# Fitting a helical minibinder to a cupin protein

The target is a cupin domain-containing protein from Cohnella. Its site is a largely hydrophobic surface of beta strands, bordered by loops.

Target sequence: MKTVIPDLLAYETVFRFEGGVIDLVEIEPLARYKPVIHHKTDEVYVLIKGEISYYIDGVRHDFEKGDVFKVPRGVPHGFINFKKESAAILSILFPRYDPEDVVESDAEDVRFREDLEKLTNRS

The starting minibinder, 67 residues long: MSDMMKIVVIAVLFLVDGKAYPRKTIKDMIKKIIRILDPSMTDEEVEEEAEKILDYIEENYPEIIIN

Backbone model:
């Protein structure tokens, strides 16, 4: 079953294991996701299509197909797809997957804000 | 088959997207994923697990491996 969040992403759980899931996530062109925190769940991402910029603990990381990276629980993370093409990732969530374990970060990600402002000014 | 093995196989199948790669390239994908999933594994443990996963892939998805 696919969940669609307009102008942002669609995701579908493709595998379930003890304490976790693998979601296939397709991220729309130019989508932006303000940093959030998971308190129970580590996330491992495998980039399978396109390019994506993640903001992890205030640091920007640019990823492309074949890249694998981890966001430990408690670490703020968000993303921007700067491309006019979709990106796709496998999101591996463990050891205590809880779809409601999403909290907006209290701390501002300055790099995310500045990059978002540049994107808005150029459009 | 362990959950680790299933997770890695799924990730590899999505990464290759129906294309074929040299055995070494598939093994490198597998090792990269294992190391991120479980950073406590030693190099020897990663090597052993990667070979098990490769054997499974060669048996069940031979079309993605160029010999």
């Amino acid at each position: 079953m696919k969940t669609v969040i307009p102008d942002l992403l669609a995701y579908e759980t493709v595998f379930r294991f003890e304490g976790g899931v693998i979601d296939l996530v397709e991220i729309e062109p130019l989508a932006r996701y303000k940093p959030v925190i998971h308190h129970k769940t580590d996330e491992v991402y495998v980039l399978i299509k396109g390019e994506i910029s993640y903001y992890i603990d205030g640091v920007r990381h640019d990823f492309e197909k074949g890249d694998v990276f981890k966001v430990p629980r408690g670490v703020p993370h968000g993303f921007i797809n700067f491309k006019k093409e979709s990106a796709a990732i496998l999101s591996i969530l463990f050891p205590r997957y809880d779809p409601e374990d999403v909290v907006e970060s209290d701390a501002e990600d300055v790099r995310f804000r500045e990059d978002l402002e540049k994107l808005t000014n150029r459009s | 088959m362990s959950d680790m093995m299933k997770i890695v196989v799924i990730a590899v199948l999505f990464l290759v997207d129906g294309k074929a790669y040299p055995r070494k390239t598939i093994k490198d994908m597998i090792k990269k994923i294992i190391r991120i999933l479980d950073p406590s594994m030693t190099d020897e443990e990663v090597e052993e697990e990667a070979e098990k996963i490769l054997d499974y892939i060669e048996e069940n998805y031979p079309e993605i491996i160029i010999n």

All structures and binding effects here are computed rather than measured, and may be mistaken.

On the binder's first helix, D3, K6, I7 and I10 cover the area around target F15, F17 and I22, while F14 and L15 meet at target I48. The second helix sets K32, I36 and L37 around target V44 and V68. Each round makes replacements in the current lead, the best binder so far.

## The hydrophobic face of the two helices

What happens when I10M is paired with L37K? Predicted binding is greatly reduced, and no reliable bound arrangement emerges. Binder I10 lies against target F15 and I22, and L37 against target V44, I92 and F94. Burying a charged lysine there is probably costly, though methionine may contribute.

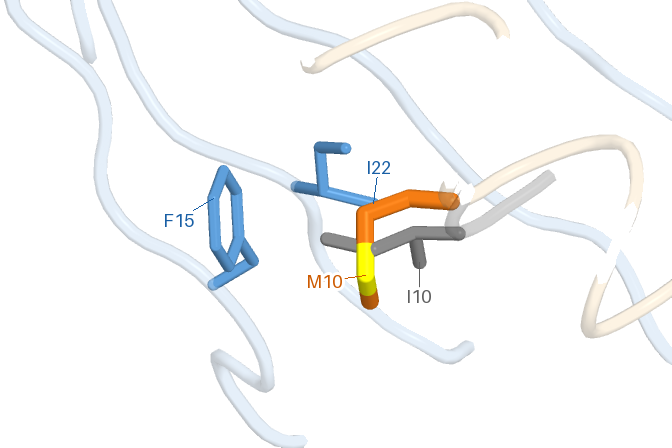
I10M beside target F15 and I22, with the old side chain gray, the new one orange and target residues blue. The close-ups each come from a single predicted structure, whose polar contacts are dashed; the discussion ignores those that don't recur across predictions.

How do A11S and I33V fare? The modelled interface improves, making this the current lead. Binder residue 11 still grazes target V46 and L90, now also I92, and residue 33 still brushes target V68. Elsewhere, binder I7 gains target F94 and binder I36 gains target K70, so the helices may settle differently.

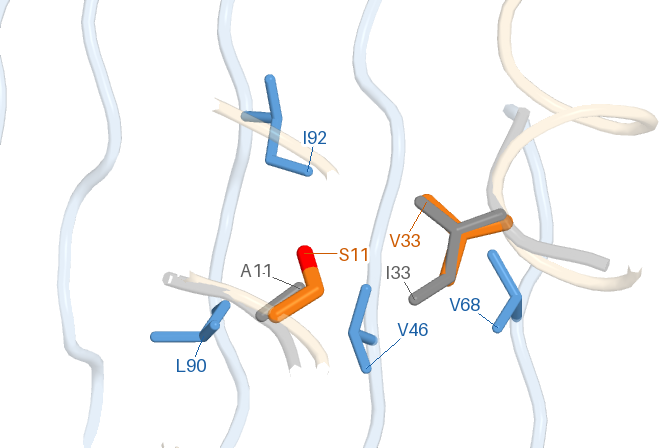
A11S and I33V with target V46, V68, L90 and I92.

What about I7L, I10T, F14A and K32A together? The set is predicted to be strongly deleterious, leaving the binder's placement uncertain. Alanine removes both the ring that covers target L24, I48 and L90 and the lysine that hydrogen-bonds to target G66's backbone. Either loss could matter, as could replacing the isoleucines over target I22.

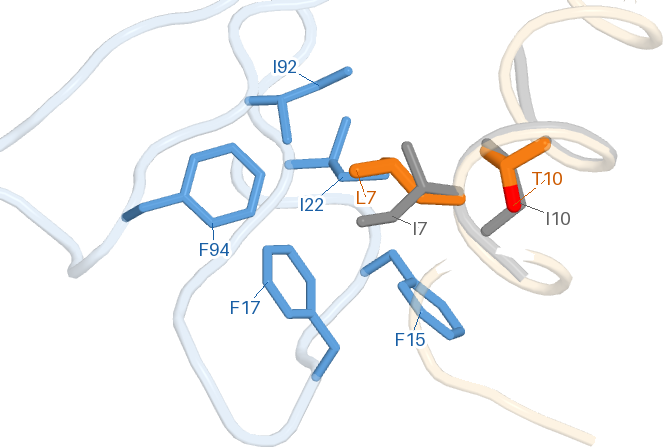
I7L and I10T laid onto the earlier pose, near target F15, F17 and I22.

Do M4K and K6S change anything? Predicted binding is improved, and both are carried forward. Binder position 4 has no lasting target contact before or after, and serine meets target F15 as lysine did. Binder I36 loses target K70. These contacts do not explain the gain.

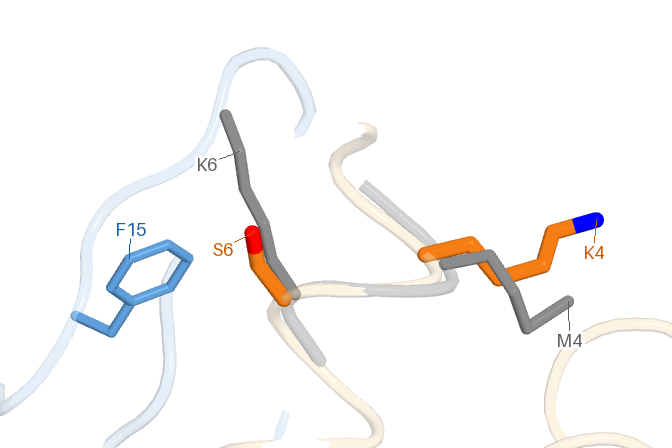
K6S and M4K with target F15.

What follows from I36L and L37V? The modelled interface deteriorates sharply. Binder residue 36 keeps target V44, V68 and F69, but the shorter V37 loses target V44, retaining only F94. Binder I7 also parts from target F94. Reach at position 37 may therefore matter, though this pair cannot prove it.

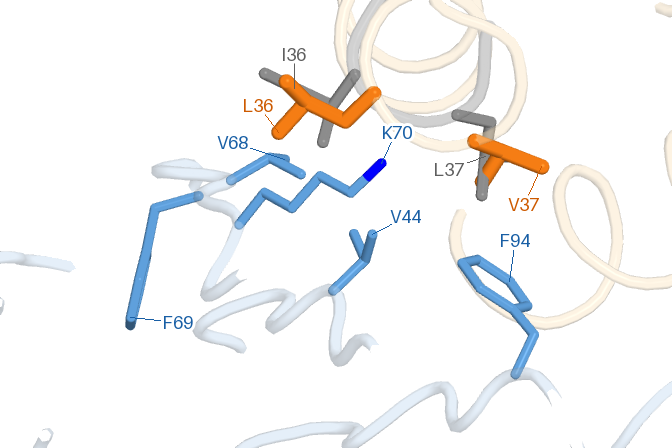
I36L and L37V among target V44, V68, F69 and F94.

How does the binder respond to I7L, S11W, F14I and L37S? Predicted binding is reduced drastically, with no dependable model of the complex. Tryptophan may crowd target V46, L90 and I92, which binder S11 only skims, while serine at 37 gives up a hydrophobic side chain facing target V44 and F94.

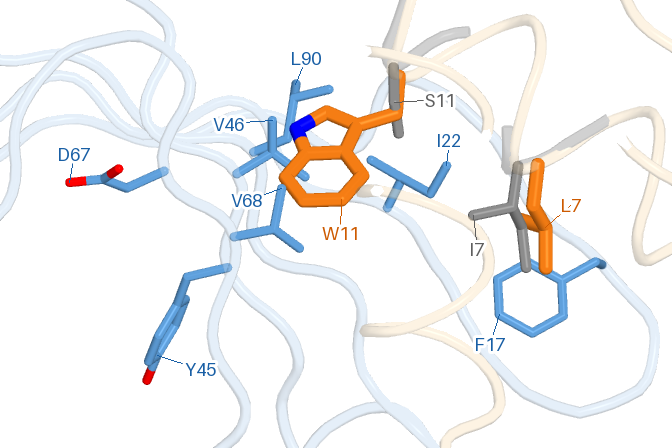
I7L and S11W overlaid on the earlier pose, with target F17, I22, V46 and L90.

## Around target V46, I48 and V68

Where do I10L and L15E take the design? They are predicted to be highly deleterious, and the new contacts cannot be assigned. Binder L15 rests on target V46 and I48 and makes a backbone hydrogen bond to target K65. Glutamate would probably pay heavily for shedding water beside that valine and isoleucine.

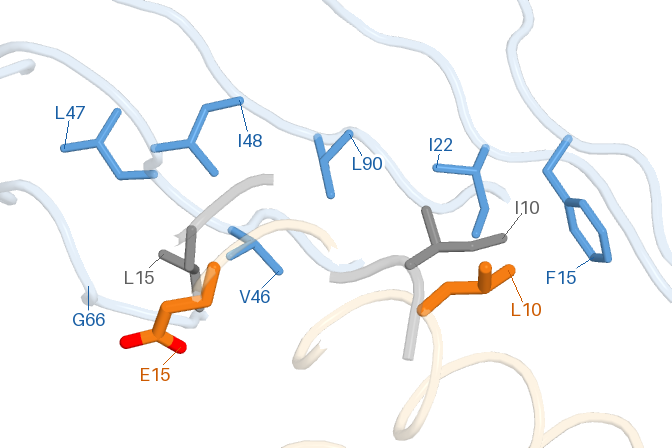
L15E and I10L with target F15, I22, V46 and I48.

And if the replacements are S11L and I36L? Predicted binding is severely reduced, and the binder finds no convincing position. L36 preserved its contacts earlier, albeit in another rejected variant, so suspicion leans toward L11, which may be too bulky beside target V46, L90 and I92.

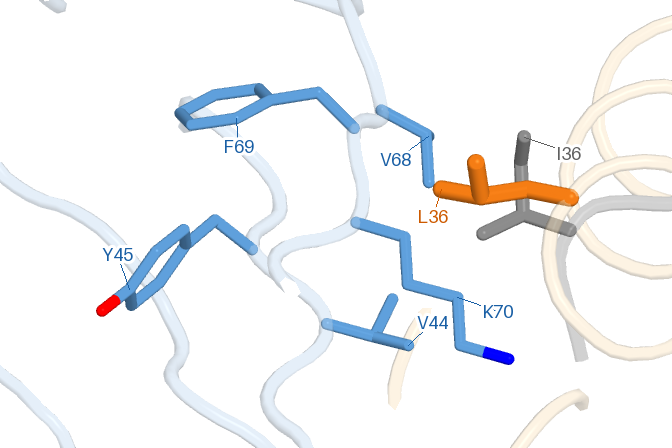
I36L near target V44, V68 and F69.

What comes of F14Y, I36A, E63K and I65V? The combination is predicted to be beneficial and becomes the current lead. Tyrosine keeps an aromatic ring on target L24, I48 and L90 while adding a hydroxyl. Alanine retains target V44 but releases V68 and F69, and binder loop positions 63 and 65 still make no persistent contact. No single replacement can take the credit, but a large side chain at 36 appears dispensable.

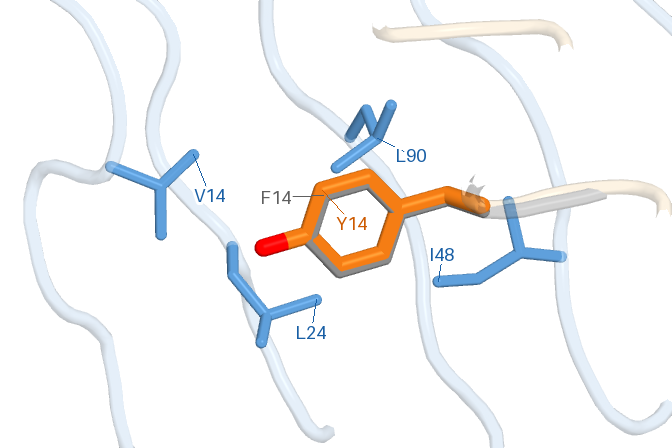
F14Y with target V14, L24, I48 and L90.

What is the effect of Y14L with V33L? The modelled interface deteriorates markedly. Binder L14 holds target L90 but loses L24 and I48, suggesting that it takes a broad ring to span this patch. Binder L33 presses on target V68, which valine only brushed. Binder L15 now touches target K65 without its hydrogen bond, and binder K32 loses its bond to target G66.

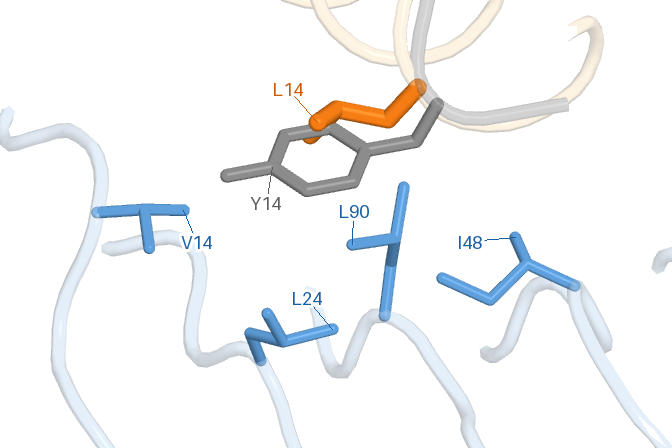
Y14L beside target V14, L24, I48 and L90.

How does a round of S6P, I7V, I10K and L15D turn out? Predicted binding is greatly reduced, and no trustworthy placement remains. Proline can disrupt the first helix, valine shortens a well-packed side chain, and charges replace the hydrophobic groups facing target F15, I22, V46 and I48. Any of these could be responsible.

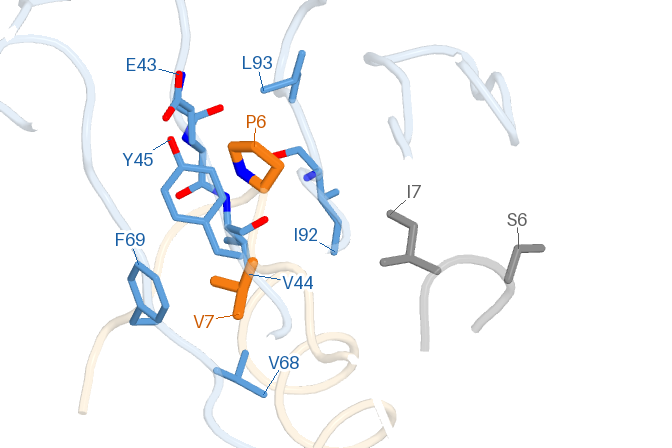
I7V and S6P superimposed on the earlier pose, with target V44, Y45, V68 and I92.

## From target F17 across the strands

What do D3L and L15I do? The pair is predicted to be strongly deleterious. Binder L3 stays on target F17 and removes a like charge near target E18, but forfeits the hydrogen bond to that residue's backbone. Binder I15 keeps its bond to target K65 and its contact with V46, yet loses I48, perhaps because isoleucine branches closer to the backbone.

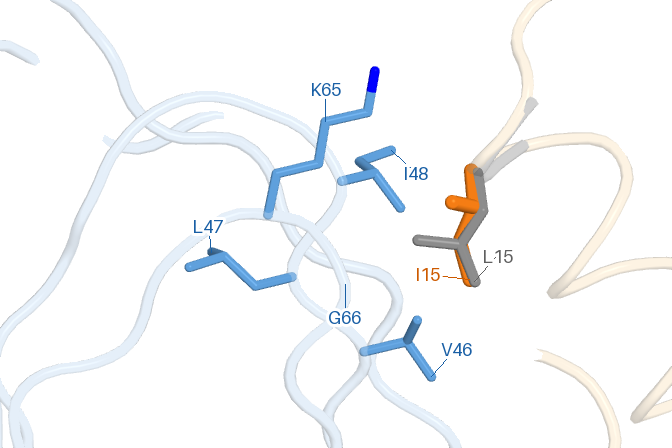
L15I with target V46, I48 and K65.

Suppose S11A and Y14F restore the starting residues there: what then? Predicted binding is reduced, though less steeply than in the previous round. The ring still covers target L24, I48 and L90, while binder residue 11 loses its light touch on target I92. One or both hydroxyls seem useful, but the contacts hardly reveal why.

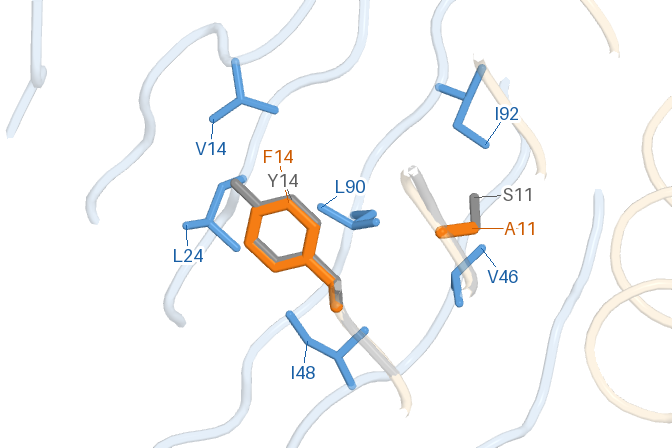
Y14F and S11A among target L24, V46, I48, L90 and I92.

How about D3L, I7M, S11W and P39E? Predicted binding is sharply reduced, leaving the bound arrangement unresolved. Tryptophan may again overfill position 11, and methionine may not reproduce isoleucine's fit against target F17, I22, I92 and F94. Binder P39 only grazes target K70, and any attraction glutamate offers there does not rescue the set.

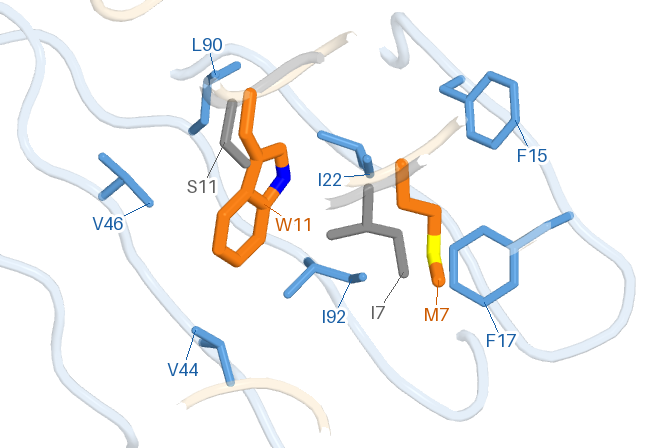
I7M and S11W with target F17, I22, V46 and I92.

What results from D3N and A36W? The modelled interface deteriorates substantially. Binder N3 keeps target F17 and the hydrogen bond to E18's backbone, without the negative charge. Binder W36 trades target V44 for V68, F69 and K70, hydrogen-bonding to V68's backbone, while binder K32 loses target V68. Tryptophan may be displacing its neighbor: added contacts need not mean a better fit.

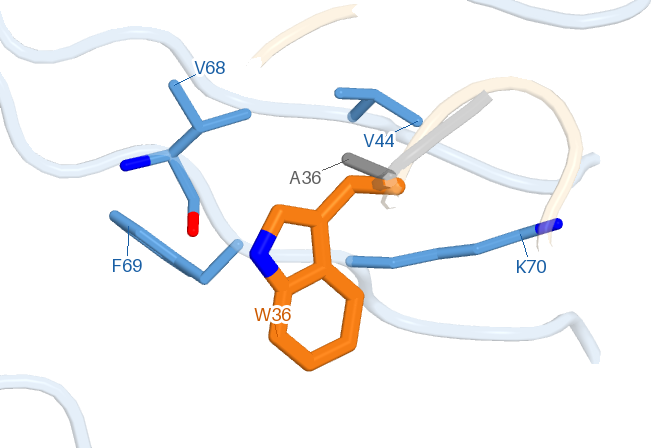
A36W beside target V44, V68, F69 and K70.

How do D3V, I7R, I10H and L15F play out? They are predicted to be severely deleterious, with no credible docking arrangement. Arginine and histidine bring polar groups to the hydrophobic patch around target I22, a likely mismatch. Valine lacks aspartate's hydrogen-bonding side chain, and phenylalanine may crowd target V46 and I48.

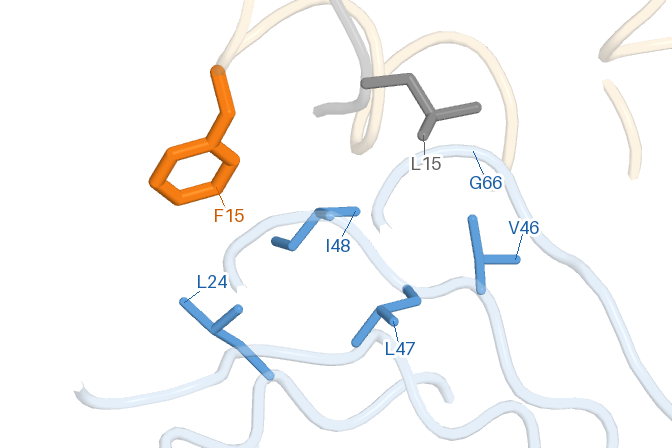
L15F laid onto the earlier pose, near target L24, V46 and I48.

## The whole interface

The best design comes from the ninth round and carries M4K, K6S, A11S, F14Y, I33V, I36A, E63K and I65V. Its predicted binding is greatly improved over the start, and its interface is modelled with confidence.

Final sequence: MSDKMSIVVISVLYLVDGKAYPRKTIKDMIKKVIRALDPSMTDEEVEEEAEKILDYIEENYPKIVIN

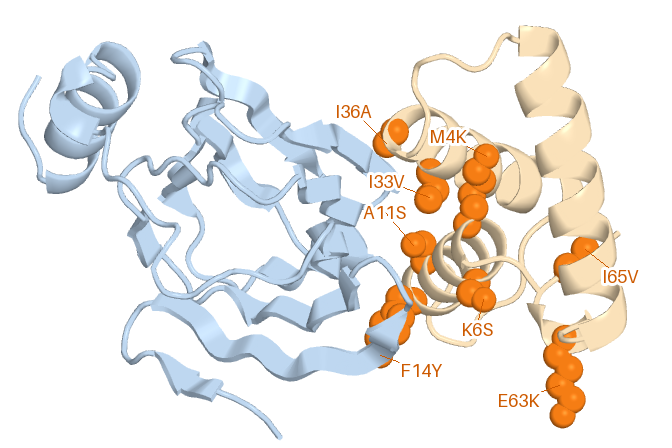
The final complex, with the target pale blue, the binder pale orange and side chains that differ from the start as orange spheres.

The predictions favor a closely fitted hydrophobic face. Binder I7 and I10 cover the patch around target I22, an aromatic ring at 14 spans target L24, I48 and L90, and leucines at 15 and 37 reach target V46 and I48, and V44 and F94, respectively. At the edges, binder D3 and K32 hydrogen-bond to the target backbone.

They also favor small residues at binder positions 11, 33 and 36, and serine at 11 together with tyrosine at 14. Because replacements come in groups, each preference is an inference. On that evidence, the predictions favor avoiding charges on the hydrophobic face, proline in the first helix, bulk at the small positions, and shorter or differently branched side chains at the main contacts.